Biochemist: The target is a bacterial NADPH-dependent FMN reductase-like domain-containing protein: MQKIEILIGSPRKRGNTFSLAEMLIQNLDKEKTISDTTYLYDFEIKPCNDCRACKKGKMECVIDDDMKEICQRLENSDIIIIGTPIYWFGPSAKTKLMLDRFRPYFANKKLAGKMASLLLPSGTGKPDCDLTIEMFKRSFEALGIKYIGAVTAKAFDIGEAGKDKNAIASIVELSAQIN

The starting design is a 64-residue minibinder: SLLESIESGNVSPEEKEILKEMFKEVQKIRDIFFKYKSKLSKKEAFEISKEILEISVALLNNIN

Modelled complex:
């Protein structure tokens, strides 16, 4: 049973990021996979304060906030799906807050060996996503996470991701790697 | 008609219940597909999966 953690970094619960996640879930084999969805904007994630306590000892972040729950969900998964709208060619602020808090995993390697993919709706689609994809690819490499691709969608208004035939095809390709 | 309601996005509560039942049936079709997909070529499996997903998405957009 493959465990999939889906992180939604959109402030909107039913926007295009959620739509891409829902499309993926609908194309997962329930006999082989179980998924969990985390809405990042429901969680308190304080910024990393560069204290560097995570370099020693337990190699864990000392900040006592909701990132502890998110970390537990990530560590329990086999596959990590990060969905975020593209804001100014980057991930949402909440998604970047989470990424900054991955610092302990560089030392303790607890996410190494997992697979990861991205769900990226944007106003013009794939051209808006290059910097965000590169940011995550390098981050995954540093953490020992295997990048298995991204789904991009041209989606400005709610509902547009489901009308993007290329996004649908990409979801089918991604789910085939998972199922 | 139900099709006109779907295209306009103006689906009545009664129509929404019909779409929910249709969605349950599409999910059963998807489950059958997953059970037998190993007997298909990669191209066949990809195209059938895409068609099922397109239908699922169209129904979900009018249920939720």
């Amino acid at each position: 049973m493959q465990k999939i953690e889906i992180l939604i970094g959109s402030p909107r619960k039913r926007g295009n990021t959620f739509s891409l996640a829902e499309m993926l879930i609908q194309n997962l084999d329930k006999e082989k996979t179980i998924s969990d969805t985390t809405y990042l904007y429901d969680f308190e994630i304080k910024p990393c304060n560069d204290c560097r306590a995570c370099k020693k000892g337990k190699m864990e972040c000392v900040i006592d906030d909701d990132m502890k729950e998110i970390c537990q969900r990530l560590e329990n998964s086999d596959i990590i799906i990060i969905g975020t709208p593209i804001y100014w060619f980057g991930p949402s602020a909440k998604t970047k807050l989470m990424l900054d808090r991955f610092r302990p995993y560089f030392a303790n390697k607890k996410l190494a060996g997992k697979m990861a993919s991205l769900l990226l709706p944007s106003g013009t689609g794939k051209p808006d996503c290059d910097l965000t994809i590169e940011m995550f690819k390098r981050s995954f490499e540093a953490l020992g996470i295997k990048y298995i691709g991204a789904v991009t969608a041209k989606a400005f208004d709610i509902g547009e991701a489901g009308k993007d035939k290329n996004a649908i095809a990409s979801i089918v390709e991604l789910s085939a790697q998972i199922n | 008609s139900l099709l006109e309601s779907i295209e306009s996005g103006n689906v009545s509560p009664e129509e929404k219940e019909i779409l929910k039942e249709m969605f349950k049936e599409v999910q059963k079709i998807r489950d059958i597909f997953f059970k037998y997909k190993s007997k298909l070529s990669k191209k066949e499996a990809f195209e059938i999966s895409k068609e099922i997903l397109e239908i699922s998405v169209a129904l979900l957009n009018n249920i939720n």

Where do they meet?

Structural biologist: Every structure and outcome here is computed, with no experimental confirmation. The site spans two target helices, carrying Glu22 to Asn27 and Gly162 to Glu173, and the loop from Leu28. From the binder's second helix, Phe23 and Arg30 meet target Gln26, while Phe34 reaches the loop. Its third helix lays Phe46, Leu53, Val57 and Leu60 along the target helices.

Biochemist: Would F23M/F34M be a stronger or a weaker candidate?

Structural biologist: Weaker, the prediction says. Binder Phe34 rests against target Asn27, Leu28 and Asp29, whereas methionine keeps only Asp29. Met23 just grazes target Gln26, and binder Ser49 and Leu53 lose hold of target Asn27. Flexible chains may cover this surface less well than rings, but neither swap can be blamed alone.

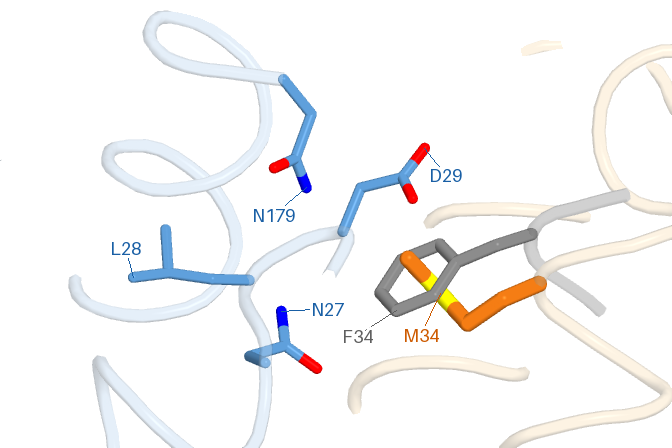
F34M beside target Asn27, Leu28 and Asp29, with the old side chain gray, the new one orange and target residues blue. Dashes in these pictures mark polar contacts in a single prediction; the text goes by what most predictions agree on, which may be fewer bonds.

Biochemist: If I introduce Q27N/K50Y, does binding go down?

Structural biologist: No, predicted binding goes up, and this becomes the working design. Binder Lys50 only brushes the target, but tyrosine settles against target Ile168 and Ala169, nonpolar side chains that suit a ring. Binder residue 27 skims target Gln26 either way. Tyrosine is the likelier contributor, though the swaps come together.

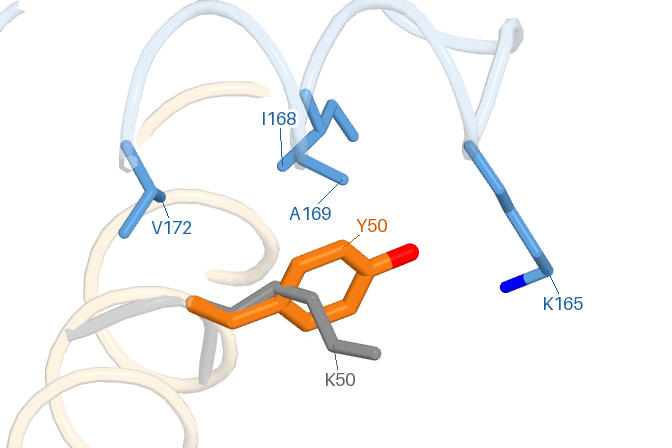
K50Y with target Lys165, Ile168, Ala169 and Val172.

Biochemist: Is binding impaired by F34V?

Structural biologist: Yes, severely in the prediction, which no longer places the binder with confidence. Valine is probably too short to span target Asn27, Leu28 and Asp29 as the ring does.

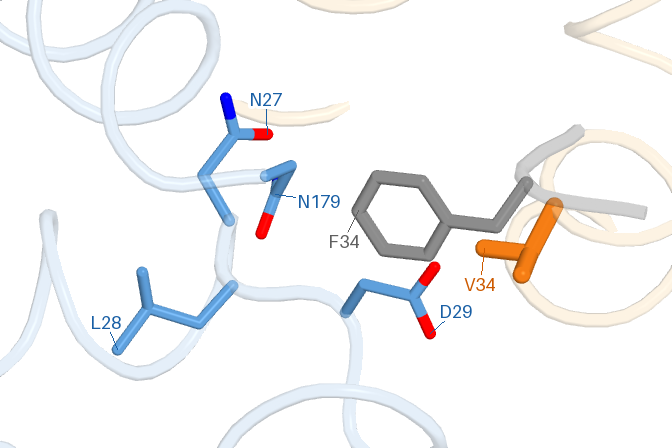
F34V near target Asn27, Leu28 and Asp29.

Biochemist: Is L53V worth synthesizing for tighter binding?

Structural biologist: No, it is expected to bind worse. Binder Leu53 bridges both target helices, touching Met23, Asn27, Ile168 and Ile171. Valine falls short of Ile171, and binder Arg30 loses its hydrogen bond to the target Gln26 backbone. Binder Ser49 and Ser56 gain contacts, apparently too little to compensate.

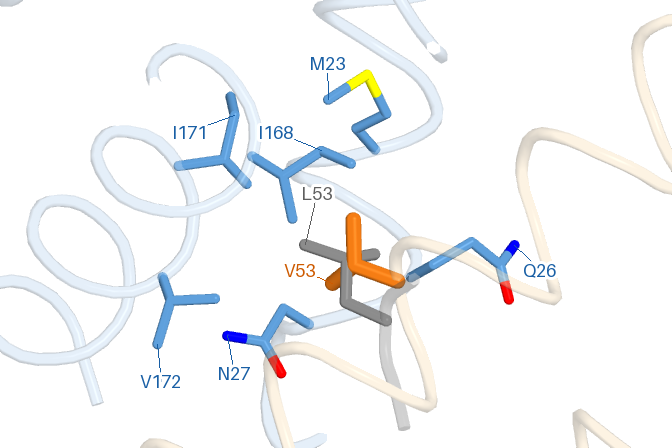
L53V among target Met23, Asn27, Ile168 and Ile171.

Biochemist: Summarise the consequence of F46Y/L53H.

Structural biologist: Greatly reduced predicted binding, with no reliable pose. Histidine brings a polar ring to leucine's largely nonpolar seat, while tyrosine adds a hydroxyl where binder Phe46 meets target Ala169, Val172 and Glu173. Either could be responsible.

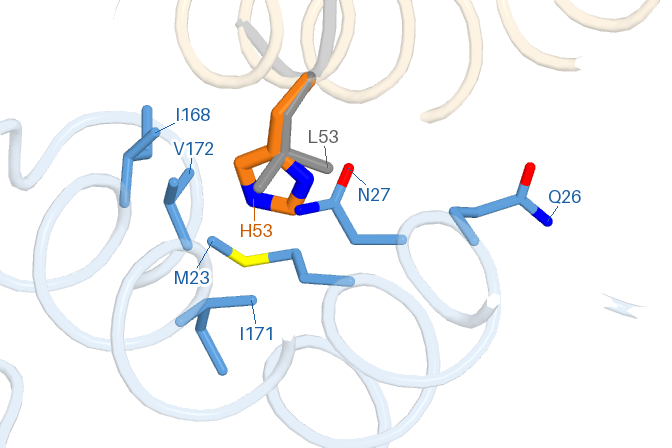
L53H, laid onto the earlier design's pose, with target Met23, Asn27, Ile168 and Ile171.

Biochemist: Is the binder improved by F23L?

Structural biologist: It appears so in the prediction, and Leu23 joins the working design. Phenylalanine lies against target Gln26, while leucine hardly reaches it, so the contacts don't explain the gain. Leucine's liking for helices may help.

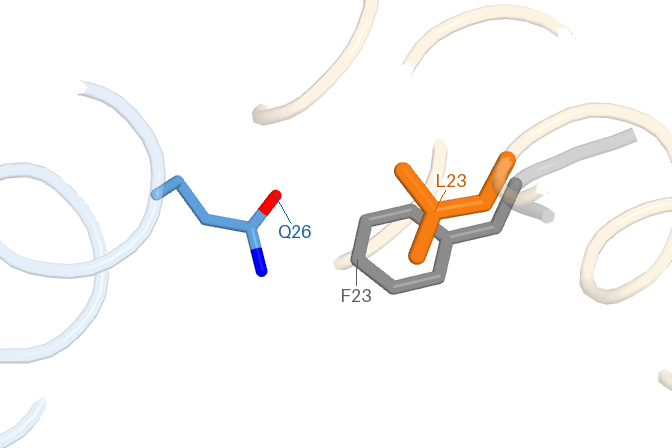
F23L beside target Gln26.

Biochemist: Is F46I a stronger or a weaker candidate?

Structural biologist: Neither; it is predicted to be about equivalent, so Phe46 stays. Isoleucine keeps target Val172 and Glu173 but gives up Ala169, and binder Glu54 slips off target Ile168. A bulky aliphatic side chain seems sufficient here.

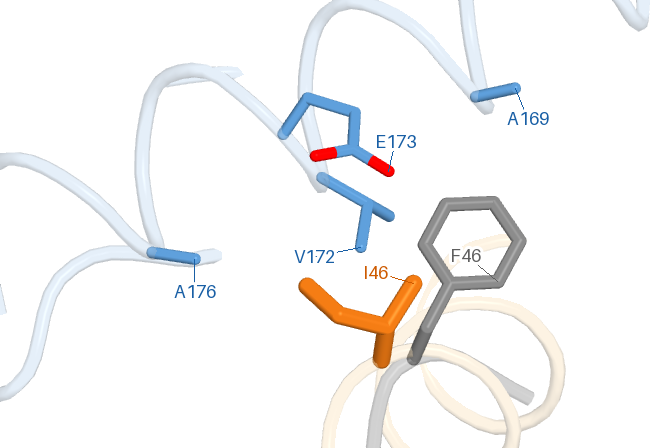
F46I with target Ala169, Val172 and Glu173.

Biochemist: Does binding go down with R30W?

Structural biologist: Yes, predicted binding drops sharply. Binder Arg30 makes hydrogen bonds to target Gln26, including its backbone. Tryptophan still bonds to Gln26 and adds contact with target Asn27, but loses the backbone bond, and binder Leu53 parts from that asparagine. The rigid ring probably cannot match arginine's reach and multiple donors.

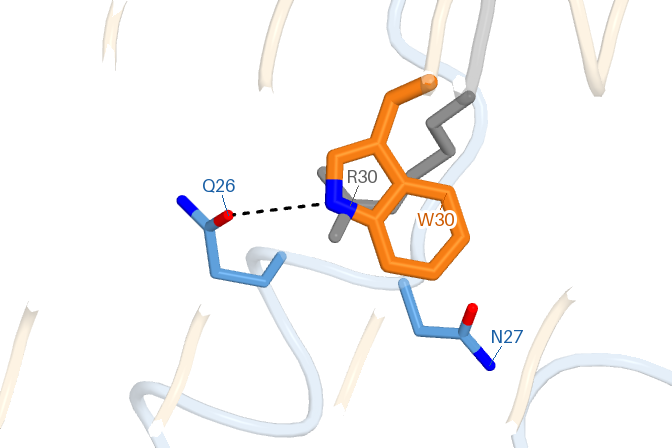
R30W next to target Gln26 and Asn27.

Biochemist: Does Y50V impair binding?

Structural biologist: Yes, the modelled binding is impaired. Binder Tyr50 now covers target Ile168, Ala169 and Val172, and valine retains only the last. Binder Ser49 also trades its hydrogen bond with target Asn27 for contact with Val172. This suggests that the ring's breadth matters.

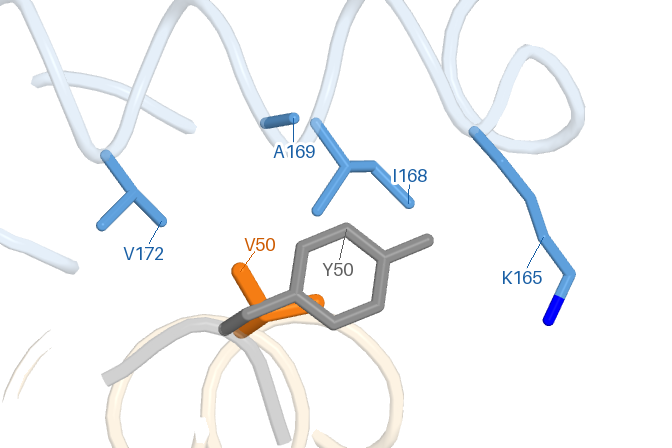
Y50V with target Ile168, Ala169 and Val172.

Biochemist: Would L23S/F46M be worth making?

Structural biologist: No, it is predicted to bind far worse. Binder Ser23 has no lasting target contact, Met46 misses target Ala169, and binder Asn64 loses its hydrogen bond to target Glu22. Isoleucine at 46 also misses Ala169 without harm, so that loss alone is an unlikely cause. Serine might weaken the binder's helix, but the swaps aren't separated.

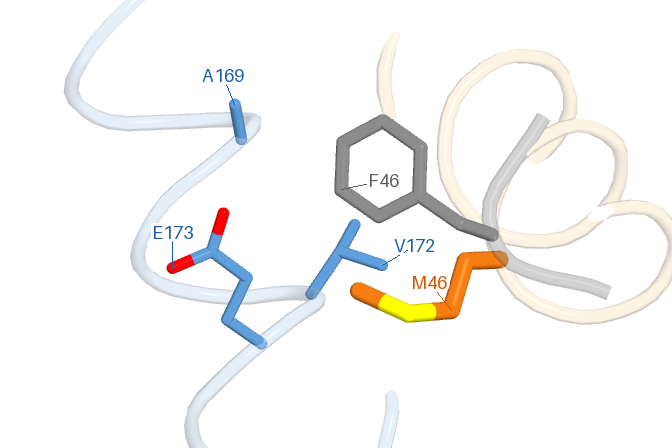
F46M with target Ala169, Val172 and Glu173.

Biochemist: What is the consequence of L53F/N61S?

Structural biologist: Much reduced binding is predicted, and the pose becomes uncertain. Binder Leu53 is hemmed in by target Met23, Asn27, Ile168, Ile171 and Val172, whereas Asn61 only skims target Gly159 and Gly162. Crowding by phenylalanine is plausible, though serine may contribute.

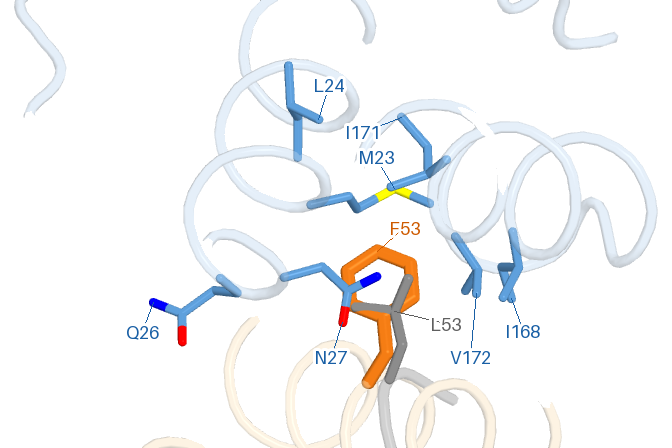
L53F among target Met23, Asn27, Ile168, Ile171 and Val172.

Biochemist: Does V11P improve the binder?

Structural biologist: It appears so, as computed, and the working design takes Pro11. Neither residue makes steady contact with the target from this binder loop, so contacts offer no explanation. Proline may stiffen the loop.

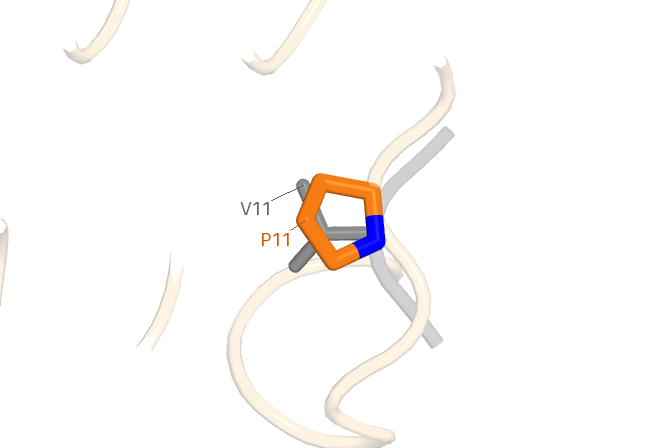
V11P, with no target residue close enough to be drawn.

Biochemist: On this background, is F34V stronger or weaker?

Structural biologist: Far weaker by prediction, again without a trustworthy pose. Leu23 and Pro11 apparently cannot make up for removing the binder's ring from target Asn27, Leu28 and Asp29.

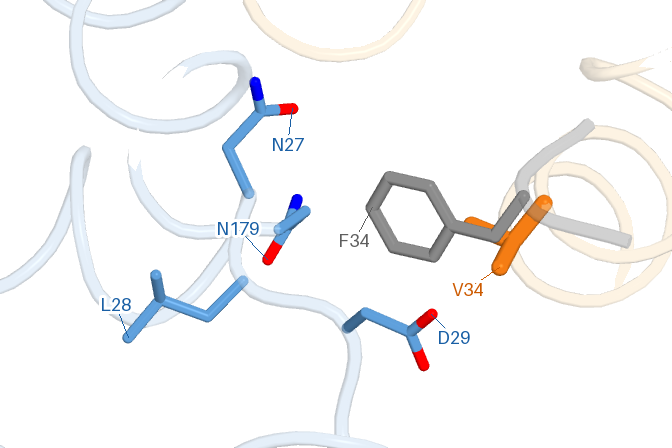
F34V near target Asn27, Leu28 and Asp29.

Biochemist: And if I introduce F34R, does binding go down?

Structural biologist: Yes, it falls steeply in the prediction. Arginine hydrogen-bonds to the backbone of target Asn27 and Leu28 and still touches Asp29, while a bond that binder Asn27 now makes to target Gln26 disappears. Even with fewer like charges close together, polar bonds seem a poor substitute for the ring's flat face.

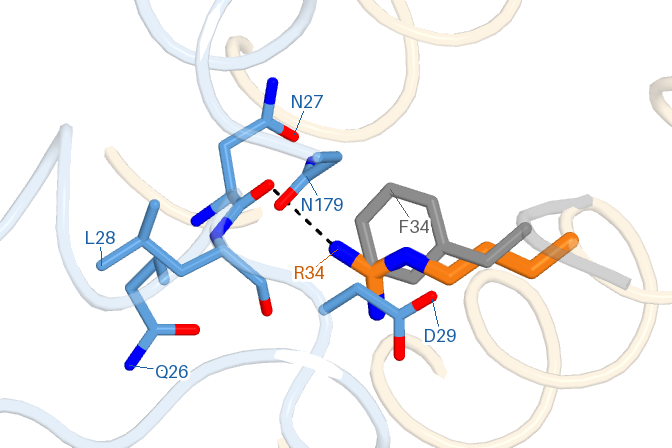
F34R with target Gln26, Asn27, Leu28 and Asp29.

Biochemist: Is binding impaired by L23Y?

Structural biologist: Yes, this mutant is computed to bind worse. Unlike leucine, tyrosine hydrogen-bonds to target Gln26, and binder Arg30 gains packing there. But binder Asn27 loses its bond to that glutamine and Leu53 loses its contact, so tyrosine may be competing with its neighbours.

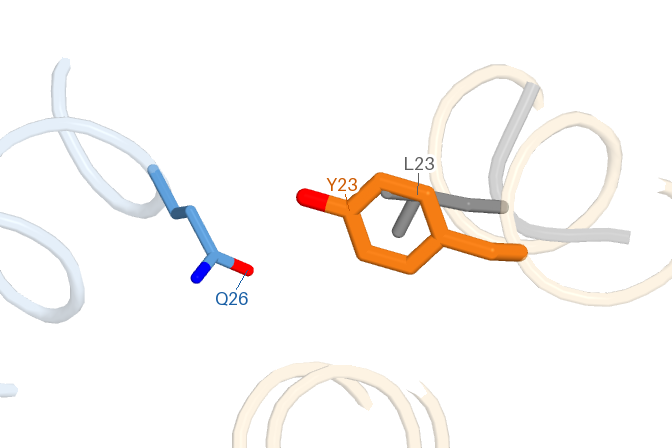
L23Y beside target Gln26.

Biochemist: Which design comes out best overall?

Structural biologist: The one carrying V11P/F23L/Q27N/K50Y, predicted to bind far better than the start, with a confident interface: SLLESIESGNPSPEEKEILKEMLKEVNKIRDIFFKYKSKLSKKEAFEISYEILEISVALLNNIN

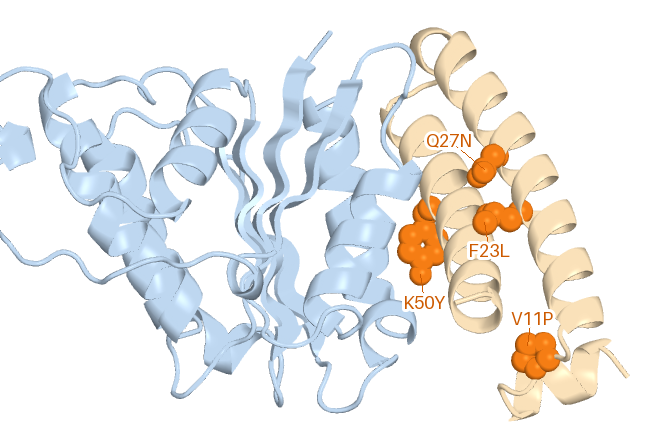
The final complex, with the target pale blue, the binder pale orange and side chains that differ from the start as orange spheres.

Biochemist: So what does this target want from a binder?

Structural biologist: The predictions favor broad nonpolar packing around polar bonds to target Gln26. On the binder, that means Phe34 against the target loop, Leu53 between the target helices, and Tyr50 over target Ile168 and Ala169. Position 46 takes phenylalanine or isoleucine, while Val57 and Leu60, never varied, extend the packing. Binder Arg30 holds the Gln26 backbone, with Asn27 and Ser56 also bonding to that glutamine. Leucine at 23 and proline at 11 are favored despite little or no contact.

The predictions disfavor valine at 34, 50 or 53, arginine at 34, tryptophan at 30 and rings at 23. Rings at 53 are suspect too, though seen only in double mutants. An added hydrogen bond, as with Arg34 or Tyr23, need not repay the contacts it displaces.